# Reading an antibody interface, side chain by side chain

The starting design is an antibody Fv modelled against a translation initiation factor from Saprospiraceae, or possibly one domain of it.

Target sequence: MAKKLNNLSDLSMAYSTHSHEPEVQDMMKNSNYSNQVVRVQLDSKLRGGKAVTKVLGLNLMEKELESLAKEFKQKCGVGGSSKEGIIIIQGDHVEKIIALLIAKGFKNTKRTGG

Starting design: VH: QVQLQESGPGLVKPSETLSLTCTVSGFSISFTNWHWVRQAPGKGLEWLGVISAGGTTNYNTPFTSRLTISVDTSKNQFSLKLSSVTAADTAVYYCARGHANRPKHWGQGTLVTVSS VL: EIVLTQSPDFQSVTPKEKVTITCRASQSISKYLHWYQQKPDQSPKLLIKHAKELQSGIPSRFSGSGSGTDFTLTINSLEAEDAATYYCQQSFNSPPTFGQGTKLEIK

The predicted pose of the binder on its target:
Amino acid sequence: MAKKLNNLSDLSMAYSTHSHEPEVQDMMKNSNYSNQVVRVQLDSKLRGGKAVTKVLGLNLMEKELESLAKEFKQKCGVGGSSKEGIIIIQGDHVEKIIALLIAKGFKNTKRTGG
Amino acid sequence: QVQLQESGPGLVKPSETLSLTCTVSGFSISFTNWHWVRQAPGKGLEWLGVISAGGTTNYNTPFTSRLTISVDTSKNQFSLKLSSVTAADTAVYYCARGHANRPKHWGQGTLVTVSS
Amino acid sequence: EIVLTQSPDFQSVTPKEKVTITCRASQSISKYLHWYQQKPDQSPKLLIKHAKELQSGIPSRFSGSGSGTDFTLTINSLEAEDAATYYCQQSFNSPPTFGQGTKLEIK
């Protein structure tokens, strides 16, 4: 369950086995990602009538965008694509994709639209 | 259906600021990446910069001190300002939509001449 | 910055002939090479993305090949309407850069 309140402040001085010091590259990526205004929306009007989850506002290199889309497809177990800065994932996976984005450091990620 | 249209003065005096607007119709400007690319007469294409859906900009190195790209979401427009222009800035200026490093859908372009 | 060098700069060609344009990158760019066509007084038009992917509405006589540093655009049976300047462009690194262009004219 959640760690004790003292784990927050006191354990920072007496650091222990679950040190999660990120790599310098990961820290720099997290800072860059936190600046991005990311919005996730369900689009229930799709060719063929099936809903999709759209991820908007990503400022990533093309290869990074493709890699992120691949991860979302794998973790959601569905098809999808990336095109022109937008990731499209089949089905309603809005909350899961928000959680994944936040875990990767996209702190300014919110649901938008319906 | 998605259209991009450049607008602005066709003539700018040396040392002044070149200012252009790209009006987007049929697509919300909030959803993708918006580029400025130029082409001097008889020359090749030169990428100037991009503004992403969240407002983050990335400028080509020679222009970092002179170039500003901004967005006006209420008008569905994005703009370019290039300060301290010289005759070398005479070009056709294109706006475009696409990936952050790959323009895909281009406006028709507008010629800007820098001359006394 | 990644430099793209096209060859040739200019080519005068006969209709129905096969035309080959090359683009060499100063470092490996994997598949992230794209081809544009620009007709006189028009904006550039994306023909091929990711070295080989023909865009919707582009005639099948256009094809692309290559990866890494060496890329080729091929027009298998040239039509008069193909007279244009062709540019390669890389999206592997920022800033995106273009080749210097290849102008095709009809004899």
């Amino acid at each position: 369950m959640a760690k004790k309140l003292n784990n927050l402040s006191d354990l920072s001085m007496a650091y222990s086995t679950h040190s999660h010091e990120p790599e310098v590259q990961d820290m720099m990526k997290n800072s860059n990602y936190s600046n991005q205004v990311v919005r996730v929306q369900l689009d229930s009007k799709l060719r063929g009538g099936k809903a999709v989850t759209k991820v908007l506002g990503l400022n990533l290199m093309e290869k990074e965008l493709e890699s992120l889309a691949k991860e979302f497809k794998q973790k959601c177990g569905v098809g999808g694509s990336s095109k022109e800065g937008i990731i499209i994932i089949q089905g309603d996976h809005v909350e899961k994709i928000i959680a994944l984005l936040i875990a990767k450091g996209f702190k300014n990620t919110k649901r938008t639209g319906g | 259906q998605v259209q991009l249209q450049e607008s602005g003065p066709g003539l700018v005096k040396p040392s002044e600021t070149l200012s252009l607007t790209c009006t987007v119709s049929g697509f919300s400007i909030s959803f993708t990446n918006w580029h400025w690319v130029r082409q001097a007469p008889g020359k090749g294409l030169e990428w100037l910069g991009v503004i992403s859906a969240g407002g983050t900009t990335n400028y080509n190195t020679p222009f970092t001190s002179r170039l500003t790209i901004s967005v006006d979401t209420s008008k569905n427009q994005f703009s370019l300002k290039l300060s301290s222009v010289t005759a070398a800035d005479t070009a056709v200026y294109y706006c475009a939509r696409g990936h952050a490093n790959r323009p895909k859908h281009w406006g028709q372009g507008t010629l800007v001449t820098v001359s006394s | 910055e990644i430099v793209l060098t096209q060859s040739p700069d200019f080519q005068s060609v006969t209709p129905k002939e096969k035309v080959t344009i090359t683009c060499r990158a100063s470092q490996s760019i994997s598949k992230y090479l794209h081809w544009y066509q620009q007709k006189p007084d028009q904006s550039p038009k994306l023909l091929i993305k990711h070295a080989k992917e023909l865009q919707s509405g582009i005639p099948s006589r256009f094809s692309g090949s290559g990866s890494g540093t060496d890329f080729t655009l091929t027009i298998n049976s040239l039509e008069a309407e193909d007279a244009a300047t062709y540019y390669c462009q890389q999206s592997f690194n920022s800033p995106p850069t273009f080749g210097q262009g290849t102008k095709l004219e009809i004899k």

H: and L: mark the antibody's heavy and light chains, and unprefixed residues belong to the target. Numbering runs sequentially along each chain.

The Fv sits over an acidic patch. In CDR-H3, H:R97 and H:K104 form salt bridges with E84, and H:R102 forms one with E62. The light chain hydrogen-bonds to E62 and pairs L:K31 with E66, while H:F31 rests against L56 and H:S52 meets N59.

All structures and outcomes here come from computer prediction, with nothing measured in a lab. The starting design is the first incumbent, the design each round's replacements are made on and compared with.

## Round 1

What does H:H99T + H:R102Y do in CDR-H3?

Result: The variant scores below the incumbent. H:H99 lies against E62, K83 and E84 and hydrogen-bonds to E84's backbone, while H:R102 pairs with E62. The replacements shorten one side chain and neutralize the other, but no reliable pose emerges to show which matters.

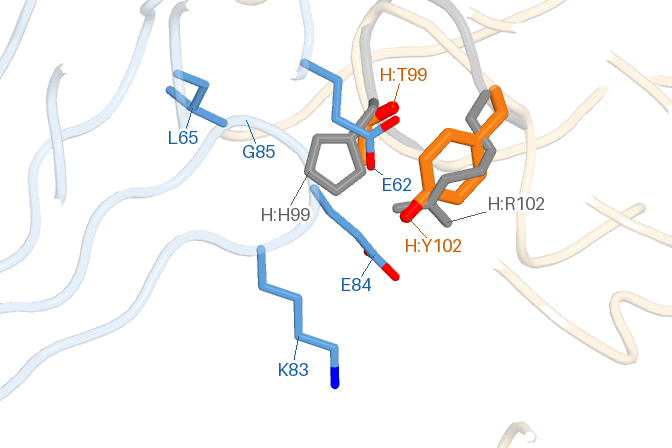
H:H99T + H:R102Y is overlaid on the incumbent's pose near E62, K83 and E84, with old side chains gray, new ones orange and target residues blue. Each close-up shows one of several predicted models, with close polar atoms joined by dashes; the text follows the consensus of the predictions, so the two can differ.

## Round 2

How does H:S52I fare in CDR-H2?

Result: It ranks worse and is dropped. Serine hydrogen-bonds to N59 in a target loop, which isoleucine's hydrocarbon side chain cannot do. The variant's placement is uncertain, so the cause stays open.

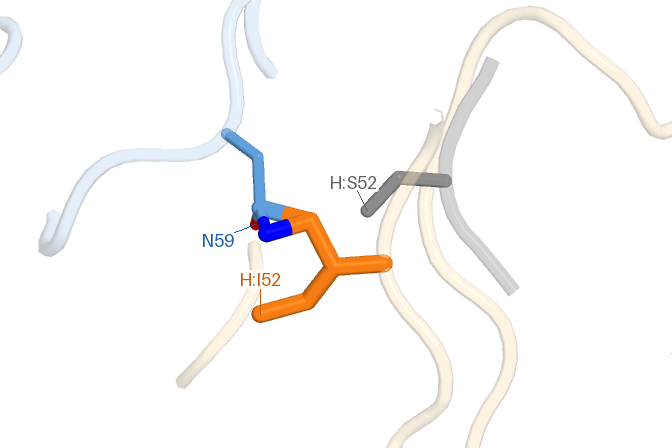
H:S52I is shown beside N59.

## Round 3

What happens with L:S91Y + L:S94V in CDR-L3?

Result: The pair scores below the incumbent. L:S91 hydrogen-bonds to E62, and L:S94 only grazes M61. A bulky tyrosine may not fit where the serine sits, though the prediction is too unsure to show this and valine could contribute.

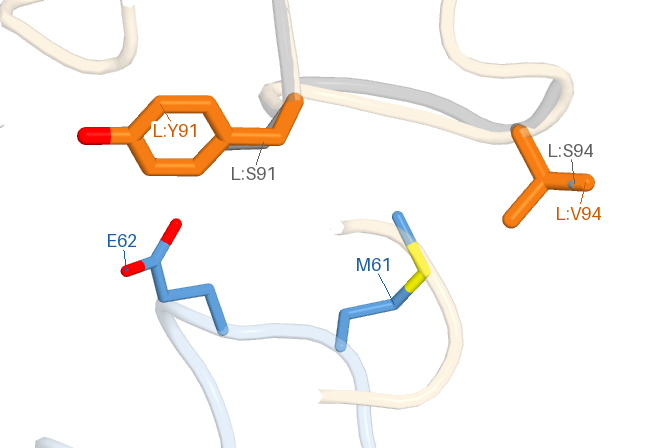
L:S91Y + L:S94V is overlaid on the incumbent's pose near M61 and E62.

## Round 4

What comes of removing a side chain with H:S52G?

Result: The variant ranks about level, so the incumbent stays. Glycine gives up the hydrogen bond to N59 and hardly reaches that residue, suggesting that serine's bond contributes little.

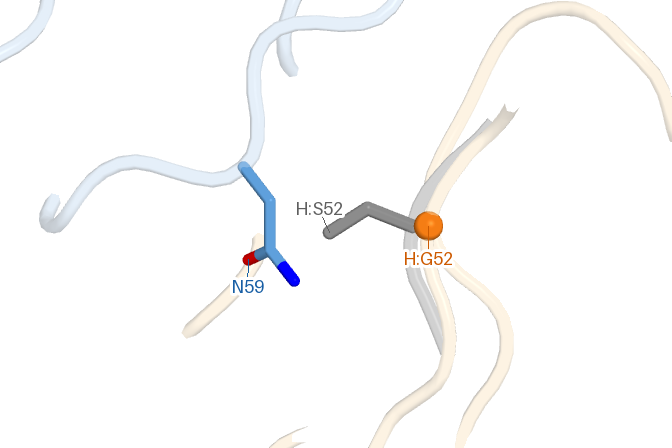
H:S52G appears beside N59, with the old binder overlaid on the new pose.

## Round 5

Does adding a methyl group to CDR-H2 with H:G54A matter?

Result: It scores roughly even and is not kept. Glycine skims V37, whereas alanine leans on Q36. Elsewhere, H:H105 loses its hydrogen bond to E84, so a small gain and loss may cancel.

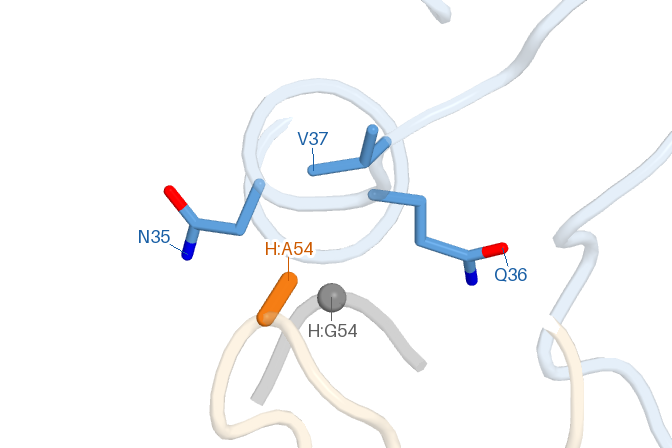
H:G54A appears near N35, Q36 and V37, with the old binder overlaid on the new pose.

## Round 6

How does CDR-H3 take H:H99Q + H:R102S?

Result: The ranking is essentially unchanged, and the incumbent stays. Glutamine still lies against E62 and E84 but lacks histidine's backbone hydrogen bond, and serine loses the salt bridge to E62. The pose shifts: H:K104 switches from E84 to E62, and H:N33 bonds to the backbone of L58. This rearrangement may offset the losses.

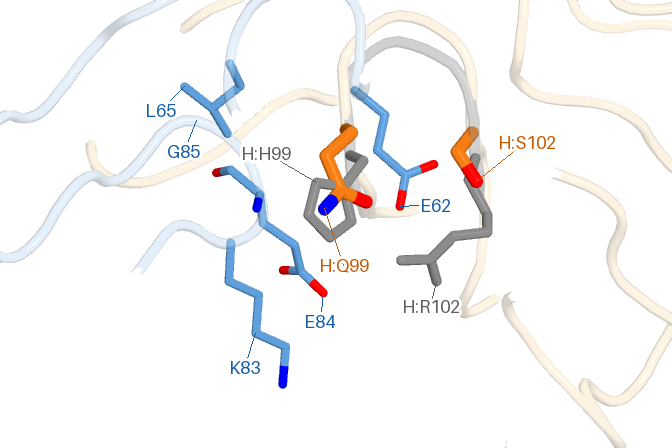
H:H99Q + H:R102S appears near E62 and E84, with the old binder overlaid on the new pose.

## Round 7

What follows from H:F31T + H:T32Y in CDR-H1?

Result: The pair scores far above the incumbent and takes its place. Before, phenylalanine rests on L56 and threonine bonds to E84's backbone. Now H:T31 and H:Y32 both sit against I86, on a target strand, and the tyrosine also contacts E84. Covering hydrophobic I86 plausibly outweighs losing that bond and the H:K104 salt bridge, though neither replacement can be credited alone.

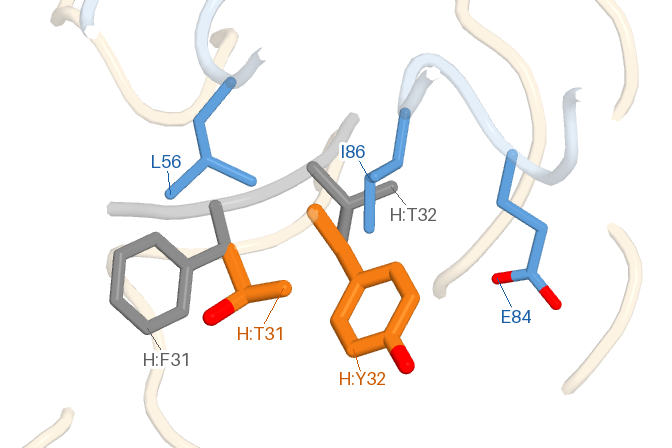
H:F31T + H:T32Y is shown with L56, E84 and I86.

## Round 8

What is the effect of H:N33D + H:A100L, in CDR-H1 and CDR-H3?

Result: The variant ranks far worse. In the incumbent, H:N33 hydrogen-bonds to E84's backbone and H:A100 nestles against N59. Aspartate may be repelled by E84, and leucine may crowd the target loop, but there is no trustworthy pose to confirm either.

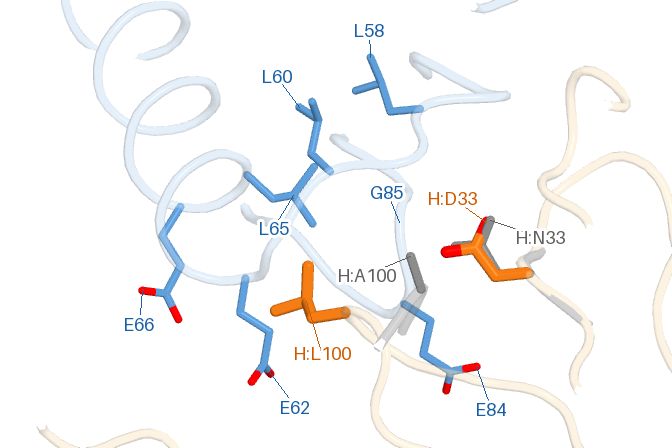
H:N33D + H:A100L is overlaid on the incumbent's pose near L58, L60 and E84.

## Round 9

How does H:S52I fare on the current incumbent?

Result: It ranks better and is carried forward. Serine here contacts N59 without a hydrogen bond, and isoleucine extends that contact to G57. H:H99 also gains a bond to L60's backbone, while H:A100 eases off N59. The same replacement scores below the incumbent in round 2, so its value appears to depend on the altered CDR-H1.

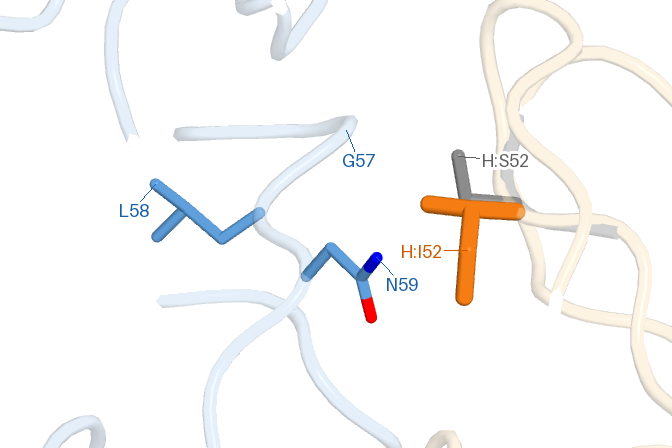
H:S52I is shown with G57, L58 and N59.

## Round 10

What does H:T31Q + H:A100S change?

Result: The pair scores above the incumbent and succeeds it. H:T31, by now resting on L56, gives way to a longer glutamine that hydrogen-bonds to the strand residues Q41 and K54. H:S100 stays peripheral like alanine, brushing N59 and L60, and H:Y32 loses contact with E84. The new bonds are a likely explanation, but glutamine is not tested alone.

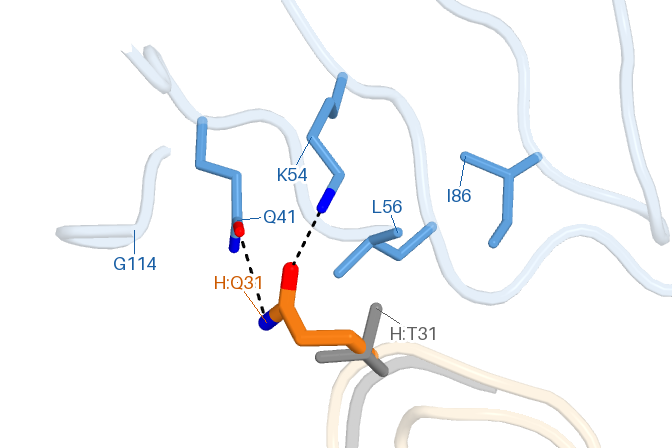
H:T31Q is shown with Q41, K54 and L56.

## Round 11

Where does H:R102K + L:Y32I land?

Result: It lands far below the incumbent. H:R102 pairs with E62, while L:Y32 in CDR-L1 lies along the helix at E62 and K63 and hydrogen-bonds to E66. Lysine keeps the charge, but isoleucine has neither ring nor hydroxyl. Losing tyrosine may therefore matter more, though the variant cannot be placed reliably.

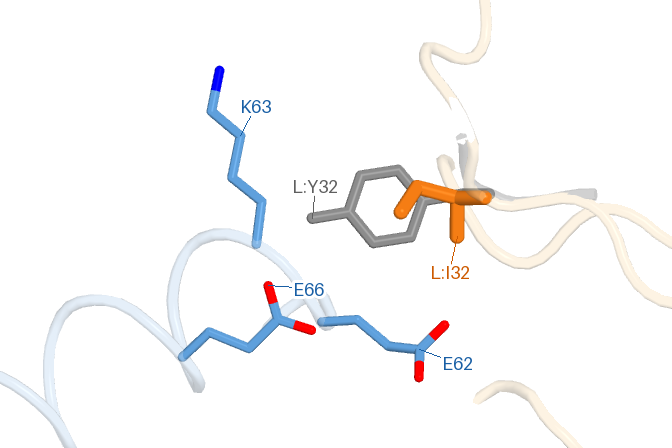
L:Y32I is overlaid on the incumbent's pose near E62, K63 and E66.

## Round 12

What happens when H:H99G removes a ring from CDR-H3?

Result: The variant scores about level, leaving the incumbent in place. Histidine bonds to L60's backbone and contacts M61, E62 and E84, whereas glycine only skims E84 and G85. L:Y32 gains contact with E66, but the contacts do not fully explain why so much can go.

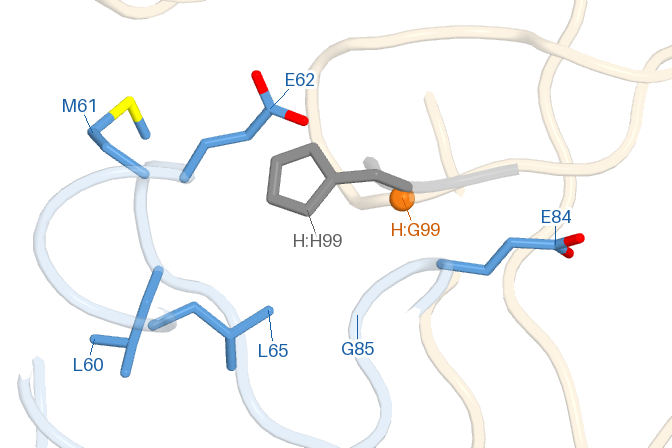
H:H99G is shown with L60, M61, E62 and E84.

## Round 13

How does H:H99M compare at the same position?

Result: It ranks far worse. Methionine keeps contact with E62 and E84 but loses M61 and the L60 bond. Glycine loses those too without a penalty, so a better guess is that a long nonpolar side chain sits poorly between carboxylates.

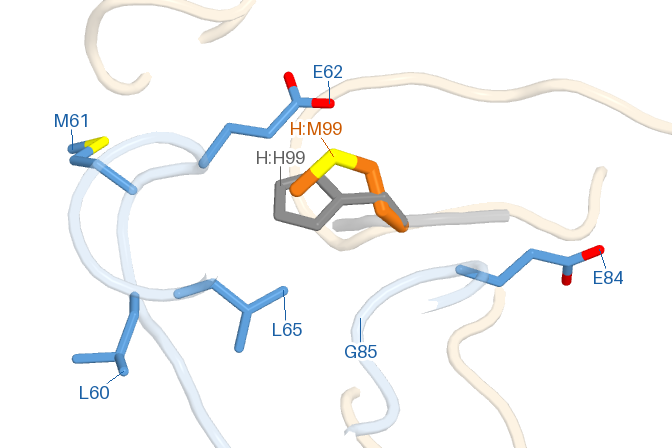
H:H99M is shown with L60, M61, E62 and E84.

## Round 14

What does H:N58Q + H:H99S do across CDR-H2 and CDR-H3?

Result: The pair scores below the incumbent. Glutamine preserves asparagine's hydrogen bond to N59, while serine retains only histidine's E84 contact. H:S100 and H:N101 now bond to L60's backbone, and H:N101 leaves M61. These mixed changes offer no clear cause.

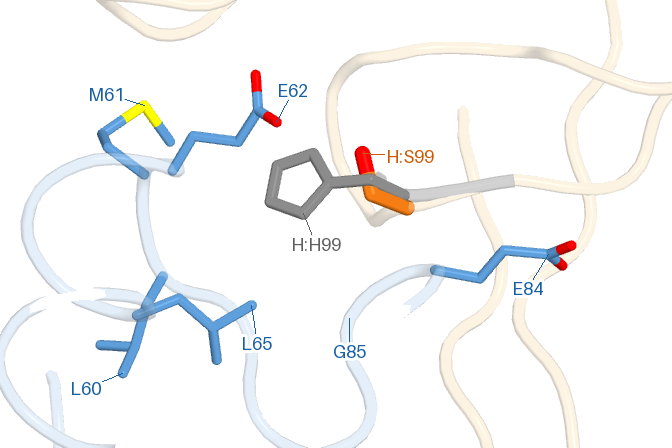
H:H99S is shown with L60, M61, E62 and E84.

## Round 15

How does the interface respond to H:R97D + L:Y32E?

Result: The variant ranks far worse. H:R97 pairs with E84, and L:Y32 contacts E62, K63 and E66. Both replacements would put negative charge beside glutamates, so repulsion is a reasonable inference, although the prediction settles on no dependable pose.

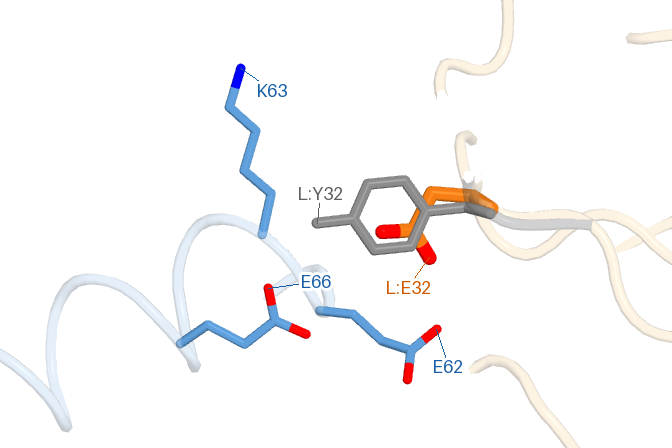
L:Y32E is overlaid on the incumbent's pose near E62, K63 and E66.

## What this target wants

The best design is the incumbent from round 10, which ranks far better than the start and has a confidently predicted interface. It carries H:F31Q + H:T32Y + H:S52I + H:A100S.

Final design: VH: QVQLQESGPGLVKPSETLSLTCTVSGFSISQYNWHWVRQAPGKGLEWLGVIIAGGTTNYNTPFTSRLTISVDTSKNQFSLKLSSVTAADTAVYYCARGHSNRPKHWGQGTLVTVSS VL: EIVLTQSPDFQSVTPKEKVTITCRASQSISKYLHWYQQKPDQSPKLLIKHAKELQSGIPSRFSGSGSGTDFTLTINSLEAEDAATYYCQQSFNSPPTFGQGTKLEIK

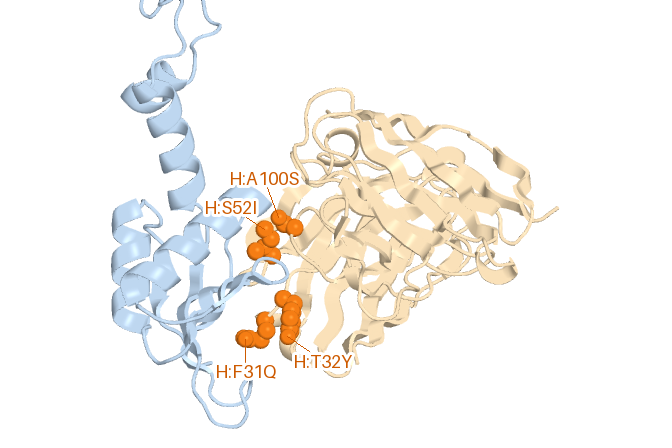
The final complex is shown with the target pale blue, the binder pale orange and side chains that differ from the start as orange spheres.

The predictions favor positive charges and hydrogen-bond donors facing the target's glutamates. H:R97 pairs with E84, whose backbone meets H:N33. H:R102, L:H50 and L:S91 engage E62, while L:K31 and the aromatic L:Y32 engage E66.

Beside this patch, they favor a long polar side chain at H:31 reaching Q41 and K54, an aromatic at H:32 over I86 and, once CDR-H1 is altered, isoleucine at H:52 against G57 and N59. H:99 accepts histidine or glycine, a reminder that a well-connected residue can be dispensable.

They disfavor methionine at H:99. With less certainty, because the replacements come in pairs, they also disfavor acidic side chains near the glutamates, extra bulk at L:91 or H:100, and the loss of L:Y32.